User: A site on the bacterial nitrogen fixation protein mixes helical acids with small nonpolar patches and flanking loops. How can a nanobody grip a surface whose charged groups are already well served by water?

Target sequence: MADLTCPSARAAPGAKLIGTLGADGRVKPLRTPLEVDADFIARAKRQGEPEARMRFAAPCAQGGCGHWTGQACGLIDRVLDHIATLPQDVRAKTLPPCTIRGDCRWYHQTGAEACRSCDLVVRLPAEPVAAE

Starting nanobody: QVQLVESGGGLVQAGGSLRLSCAASGITISYVRMAWYRQDPGKQRALVARIYRSGGTDYDDSVKGRFTISRDNAKNTVHLQMNSLKPEDTAVYYCNALDYRDSTEYWGQGTQVTVSS

In silico complex, binder last:
């Protein structure tokens, strides 16, 4: 069974940097994703937690992720529910370019609606399950 | 064209159970987020339970462990199993559907649940 890819993973060696946070509060995709190593992560952490300003992709941890509901990624479900309360024009009108869509956990789970909202999601590095 | 029709409400003694049903037509419930809301007189509708397109569920803290939302895709019907009912659960219960593609919400007419002590 092939694992799906989390489009908003923790900053860890072997993850791919796929975007950075823009001044408008939206994640801007890199043209060429960058696989990051421990040195990159250590340098990025000197300037604060990388996940607050960078978007990473890595294999979906499923049950190892605090957002996993037992069946699905609960994060994208809650994001879509919240975004539905906002004006329609906050979401992308067309399907944005994406290098990981074919095996993306969010796309597999919710389809194109995940992609139209993906740039609005910013992940903090340690969700408190008593661990940050 | 989209209709949500609730049934299964009524009067029940505290500690009892009810099963609400919401029959949908004009939409396929496995493609949308379904939910149950309640409304007390003079208040806004409040979320009770929801089931996402993925099958994941959320519950208001006051009903966790007592209520279960489920769906039957073959019958295009969503259910709310309500166990260990309390007088505080008395309200009109509404079925809700949310289509993420255009943020359209659909509502049923509501079904009264009354729990006597």
């Amino acid at each position: 069974m092939a694992d799906l890819t989390c489009p908003s993973a923790r900053a860890a060696p072997g993850a791919k940097l796929i975007g950075t946070l823009g001044a408008d509060g939206r994640v801007k995709p890199l043209r060429t994703p960058l696989e990051v190593d421990a040195d990159f992560i250590a340098r990025a952490k000197r300037q604060g937690e990388p996940e607050a300003r960078m978007r990473f992709a890595a294999p979906c941890a499923q049950g190892g992720c605090g957002h996993w509901t037992g069946q699905a990624c609960g994060l994208i479900d809650r994001v879509l529910d919240h975004i539905a309360t906002l004006p329609q024009d906050v979401r992308a009108k067309t399907l944005p370019p994406c290098t990981i869509r074919g095996d993306c956990r969010w796309y597999h789970q919710t389809g194109a609606e995940a992609c139209r909202s993906c740039d609005l999601v910013v992940r903090l590095p340690a969700e408190p399950v008593a661990a940050e | 064209q989209v209709q949500l029709v609730e049934s299964g409400g009524g009067l029940v003694q505290a500690g009892g159970s009810l099963r609400l049903s919401c029959a949908a037509s004009g939409i396929t419930i496995s493609y949308v987020r379904m939910a149950w809301y309640r409304q007390d007189p003079g208040k806004q509708r409040a979320l009770v339970a929801r089931i996402y397109r993925s099958g994941g569920t959320d519950y208001d803290d006051s009903v966790k462990g007592r209520f279960t939302i489920s769906r039957d895709n073959a019958k295009n019907t969503v259910h709310l199993q309500m166990n260990s009912l309390k007088p505080e659960d008395t309200a009109v219960y509404y079925c809700n559907a949310l289509d993420y593609r255009d943020s359209t919400e659909y509502w049923g007419q509501g079904t009264q649940v009354t729990v006597s002590s």

Expert: It has to replace the water it displaces with suitable partners. Initially, binder Arg33 in CDR1 and Arg50 in CDR2 form salt bridges with target Asp81, binder Ser54 hydrogen-bonds to target Asp77, and CDR3 reaches target Leu80, Ala84 and Arg91. Numbering is sequential along each chain. All structures and binding effects here are model predictions, not experimental findings.

User: Good or bad for binding: Ser103Arg + Glu105Gln?

Expert: Good, by a large predicted margin. In CDR3, Ser103 only hydrogen-bonds to target Arg91. Arginine bonds to the backbone of target Ala84, Leu86 and Gln88 and lies against the loop, while Gln105 grazes target Thr85. Guanidinium plausibly suits the carbonyls exposed where a helix ends, though neighbouring contacts also shift and neither substitution is isolated. This becomes the working design.

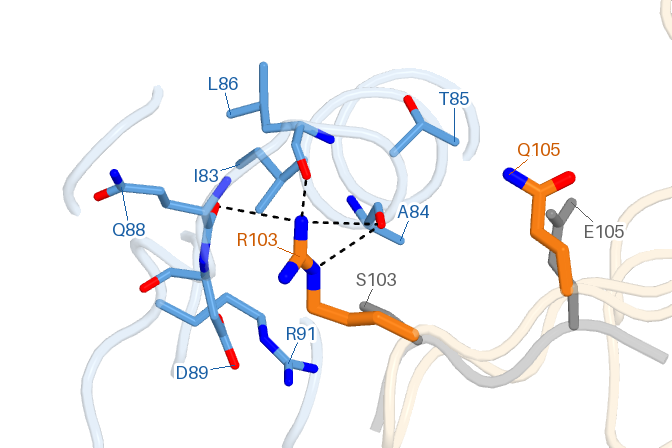
Ser103Arg + Glu105Gln near target Ala84, Thr85 and Gln88, with old side chains gray, new ones orange and target residues blue. Dashes in these pictures mark polar contacts in a single prediction; some don't hold up in repeat predictions, and the text doesn't count them.

User: Say whether Arg103Ser + Gln105His raises binding.

Expert: It doesn't; predicted binding falls sharply. Serine hydrogen-bonds to target Ala84 and Arg91 but loses the bonds to Leu86 and Gln88, and binder His105 finds no stable partner. Serine is probably too short to span that stretch. The working design stays.

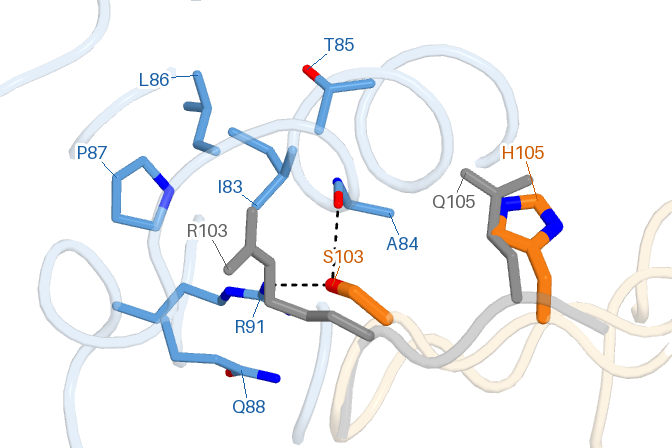
Arg103Ser + Gln105His near target Ala84, Leu86, Gln88 and Arg91.

User: True or false: the Arg53Tyr + Tyr100Asn variant binds less tightly than the working design.

Expert: True, much less tightly in the prediction. In CDR2, Tyr53 rests against target Thr110 but loses arginine's hydrogen bond to its backbone. In CDR3, the small Asn100 keeps a backbone bond to target Arg91 but gives up tyrosine's packing against Leu80, Asp81 and Ala84. Either loss could matter, and neither substitution is kept.

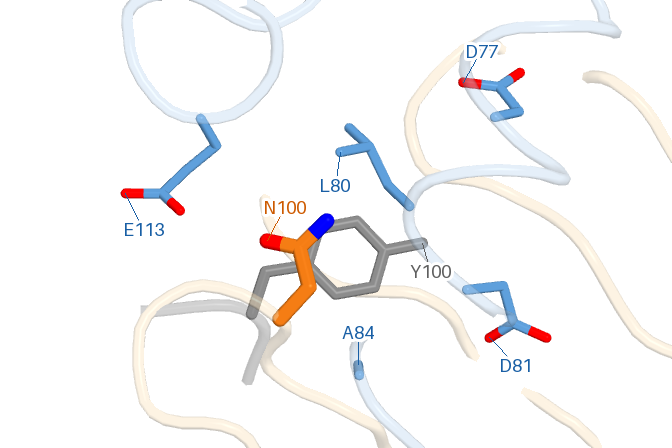
Tyr100Asn near target Leu80, Asp81 and Ala84.

User: Any binding penalty from Thr28Asp + Leu98Tyr + Arg103Ser?

Expert: Yes, a heavy predicted penalty. The variant cannot be placed reliably, so its contacts are unknown. It removes binder Arg103, enlarges the CDR3 leucine lying against target Ala84, and adds an acid at a CDR1 position with no stable contact. The blame cannot be divided, and all three are dropped.

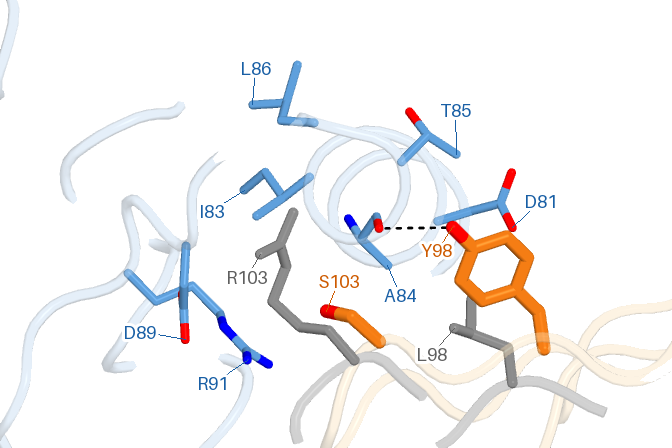
Arg103Ser + Leu98Tyr near target Asp81, Ala84 and Arg91.

User: Is Ser54Asn + Gly55Val an improvement over the working design?

Expert: No, it's a predicted step backward and is set aside. Binder Ser54 bonds to target Asp77 and packs against Gln109, whereas asparagine only brushes them. Binder Val55 trades glycine's backbone bond to target Gln71 for packing. This CDR2 turn may fit best with small residues.

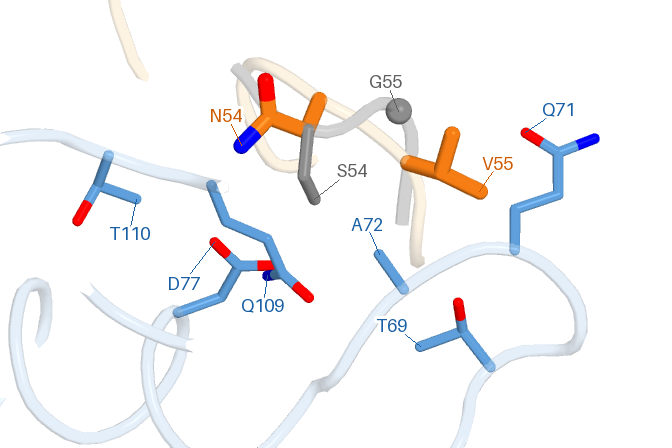
Ser54Asn + Gly55Val near target Gln71, Asp77 and Gln109.

User: After Arg101His + Arg103Asn, how well does this nanobody bind?

Expert: Much less well, the model predicts. Binder His101 keeps the backbone bond to target Arg91 and adds contacts with Arg116 and Glu113. Binder Asn103, however, retains only packing against target Ala84. The lost hydrogen bonds probably outweigh the gains, and both arginines stay.

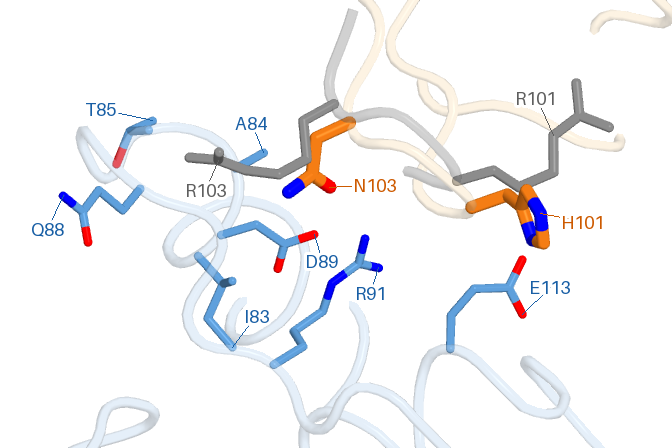
Arg103Asn + Arg101His near target Ala84, Arg91 and Glu113.

User: Good or bad for binding: Ser54Arg + Leu98Asn + Arg101Asp?

Expert: Very bad, as modelled, so nothing carries forward. There is no dependable pose to explain why. Arginine might crowd serine's place beside target Asp77, asparagine might pack poorly against target Ala84, and aspartate adds negative charge near an acidic surface.

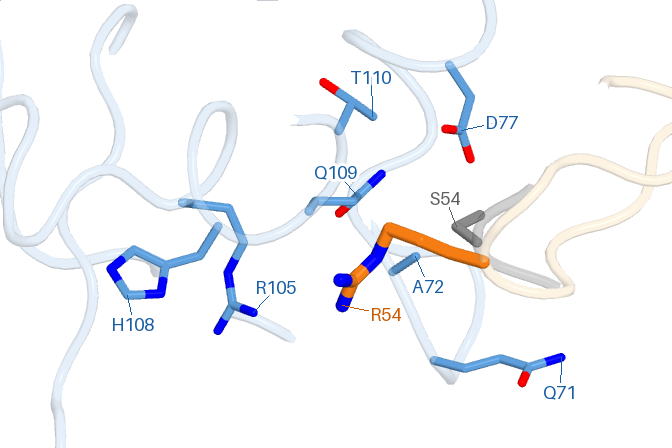
Ser54Arg laid onto the earlier design's pose, near target Asp77 and Gln109.

User: Say whether Arg33Lys + Arg53Asn raises binding.

Expert: It doesn't; computed binding drops steeply, and the pair is discarded. The replaced arginines engage target Asp81 and the backbone of Thr110, but the new arrangement is uncertain. Lysine preserves the charge, so arginine's forked geometry may matter at binder position 33, unless the damage comes from position 53.

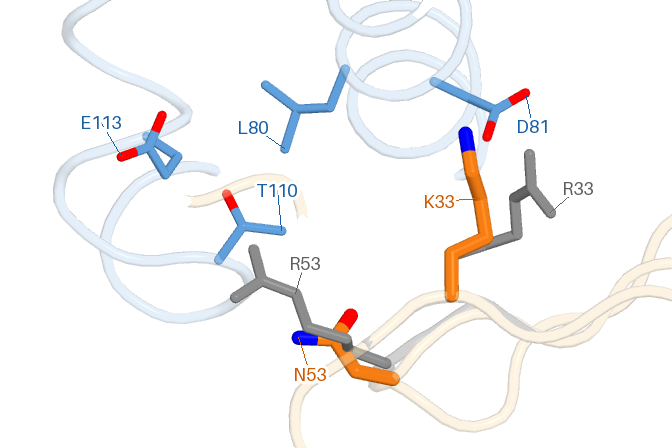
Arg53Asn + Arg33Lys laid onto the earlier design's pose, near target Asp81 and Thr110.

User: True or false: the Tyr52His + Tyr100Gln variant binds less tightly than the working design.

Expert: False; it is predicted to bind more tightly. His52 in CDR2 still packs against target Asp77, and Gln100 in CDR3 against target Leu80 and Ala84, which the shorter asparagine misses. Both lose contact with target Asp81, while binder Asp58 gains a salt bridge to target Arg78. That bridge may help, though the contacts don't fully explain the gain. Both substitutions join the working design.

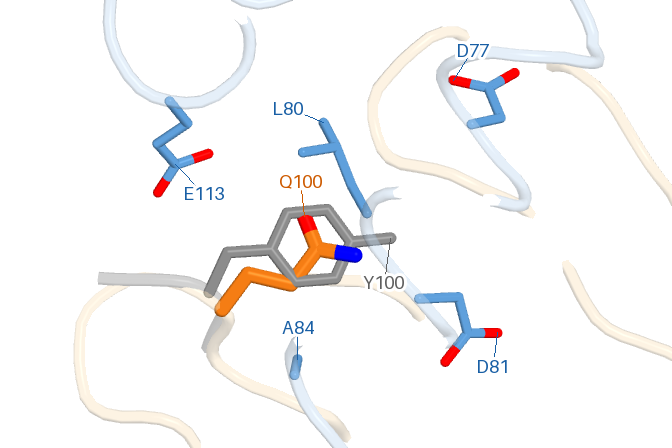
Tyr100Gln near target Leu80, Asp81 and Ala84.

User: Any binding penalty from Arg50Lys + Gly56Gln?

Expert: Yes, a large one in the model. Binder Lys50 keeps the salt bridge to target Asp81 but loses arginine's packing there. Binder Gln56 meets target Thr69 and Gly74, while binder Ser54, Leu98 and Arg103 each lose some packing. The interface may be seated less snugly, and the pair is dropped.

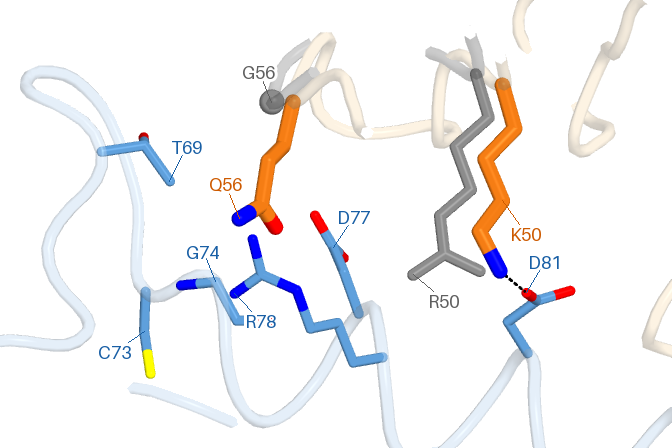
Gly56Gln + Arg50Lys near target Thr69, Gly74 and Asp81.

User: Is Ser54Trp + Arg101Gln an improvement over the working design?

Expert: No, it's a long step backward in predicted binding and isn't kept. No trustworthy pose emerges. A bulky indole may not fit where serine bonds to target Asp77, consistent with the other enlargements of binder position 54, but CDR3 also loses a positive charge.

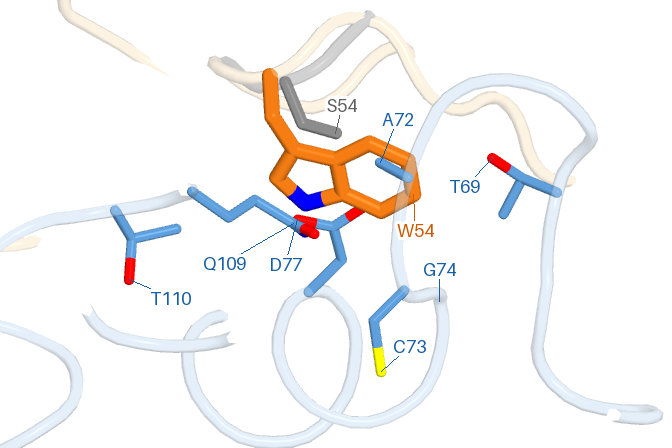
Ser54Trp laid onto the earlier design's pose, near target Asp77, Gln109 and Thr110.

User: After Arg50His + Gly55Arg + Arg103Leu, how well does it bind?

Expert: It is expected to bind far less well. The nanobody adopts a different pose, with His50 and Arg55 making no lasting contact and Leu103 against target Val79, Ile83 and Leu120. Losing both a salt bridge and the bonds to the target backbone plausibly unseats it. The working design is unchanged.

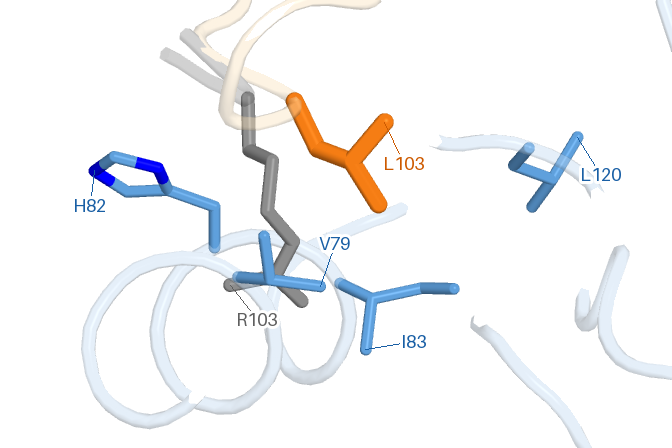
Arg103Leu near target Val79, Ile83 and Leu120, with the old binder laid onto the new pose.

User: Good or bad for binding: Gly56Ser + Thr57Trp + Gln100Lys?

Expert: Good, according to the prediction. In CDR2, Ser56 adds a hydrogen bond to target Asp77. Binder Trp57 packs against target Thr69 and makes a backbone bond to it, where threonine has no stable contact. Binder Lys100 keeps glutamine's contacts, adds packing against target Asp81 and bonds to the backbone of Asp77. A long, positive side chain should suit this acidic helix, though any of the three may contribute. All enter the working design.

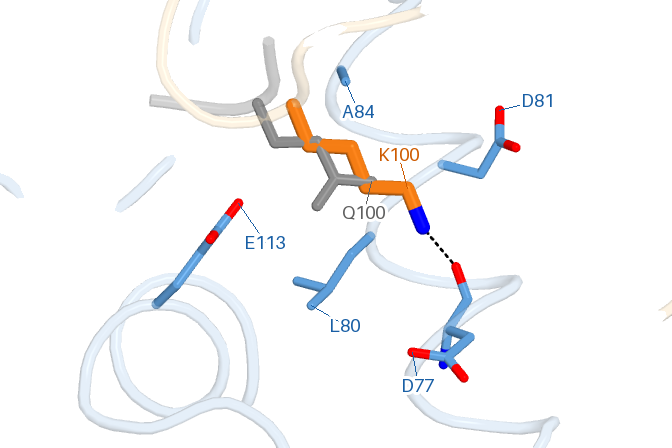
Gln100Lys near target Asp77, Leu80, Asp81 and Ala84.

User: Say whether Arg33Gly + Ser56Lys raises binding.

Expert: It doesn't; it greatly lowers predicted binding and is rejected. The pose is unresolved, but glycine cannot replace arginine's salt bridge to target Asp81, and lysine may be too long for serine's spot beside target Asp77, despite its complementary charge.

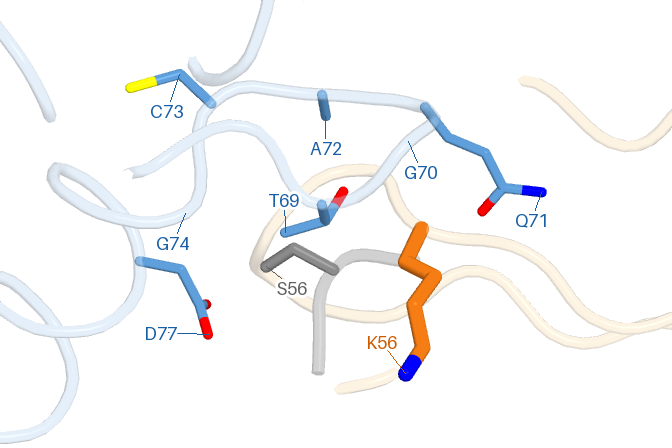
Ser56Lys near target Thr69, Gly74 and Asp77.

User: True or false: the Trp57Asn + Lys100Gln + Gln105His variant binds less tightly than the working design.

Expert: True, far less tightly as computed. Binder Asn57 lets go of target Thr69, and binder Gln100 loses lysine's contacts with target Asp77 and Asp81. Binder His105 skims target Thr85 much as glutamine does, so the first two substitutions are the likelier causes. None is adopted.

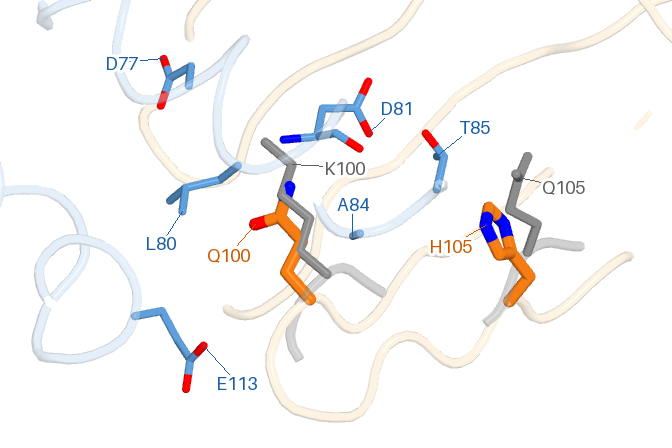
Lys100Gln + Gln105His near target Asp77, Asp81 and Thr85.

User: Any binding penalty from Arg33Tyr + Gly55Gln?

Expert: Yes, a severe predicted penalty, so the working design stands. With no reliable pose, the cause is conjecture: tyrosine lacks the charge to pair with target Asp81, and glutamine may strain the CDR2 turn near target Gly70.

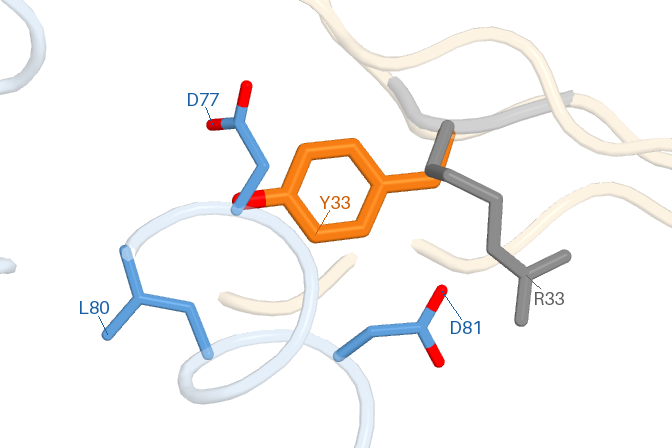
Arg33Tyr laid onto the earlier design's pose, near target Asp77, Leu80 and Asp81.

User: Which design comes out best, and what does this target want?

Expert: The best carries Tyr52His + Gly56Ser + Thr57Trp + Tyr100Lys + Ser103Arg + Glu105Gln. It is predicted to bind far better than the start, with a confidently modelled interface.

Final sequence: QVQLVESGGGLVQAGGSLRLSCAASGITISYVRMAWYRQDPGKQRALVARIHRSGSWDYDDSVKGRFTISRDNAKNTVHLQMNSLKPEDTAVYYCNALDKRDRTQYWGQGTQVTVSS

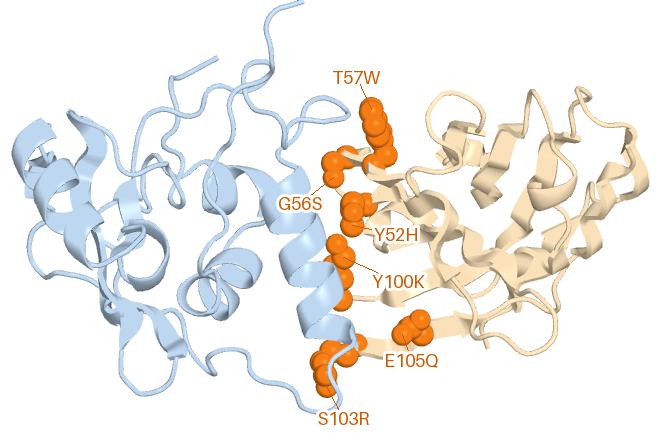
The whole final complex, target pale blue and binder pale orange, with side chains that differ from the start as orange spheres.

The predictions favor surrounding the target's helical acids with positive charges and hydrogen-bond donors. Binder Arg33 and Arg50 pair with target Asp81, while the small binder Ser54 and Ser56 bond to target Asp77, and binder His52 packs against both acids. Binder Leu98 and a long side chain at 100, lysine in the best design, cover the patch around target Ala84. At the edges, binder Trp57 rests against target Thr69, and binder Arg103 holds the backbone where the helix becomes a loop.

Because the substitutions come in groups, individual roles remain inferences. Still, the predictions disfavor replacing the binder's arginines at 33, 50 or 103, even with lysine at the first two, and putting bulky side chains at 54 through 56.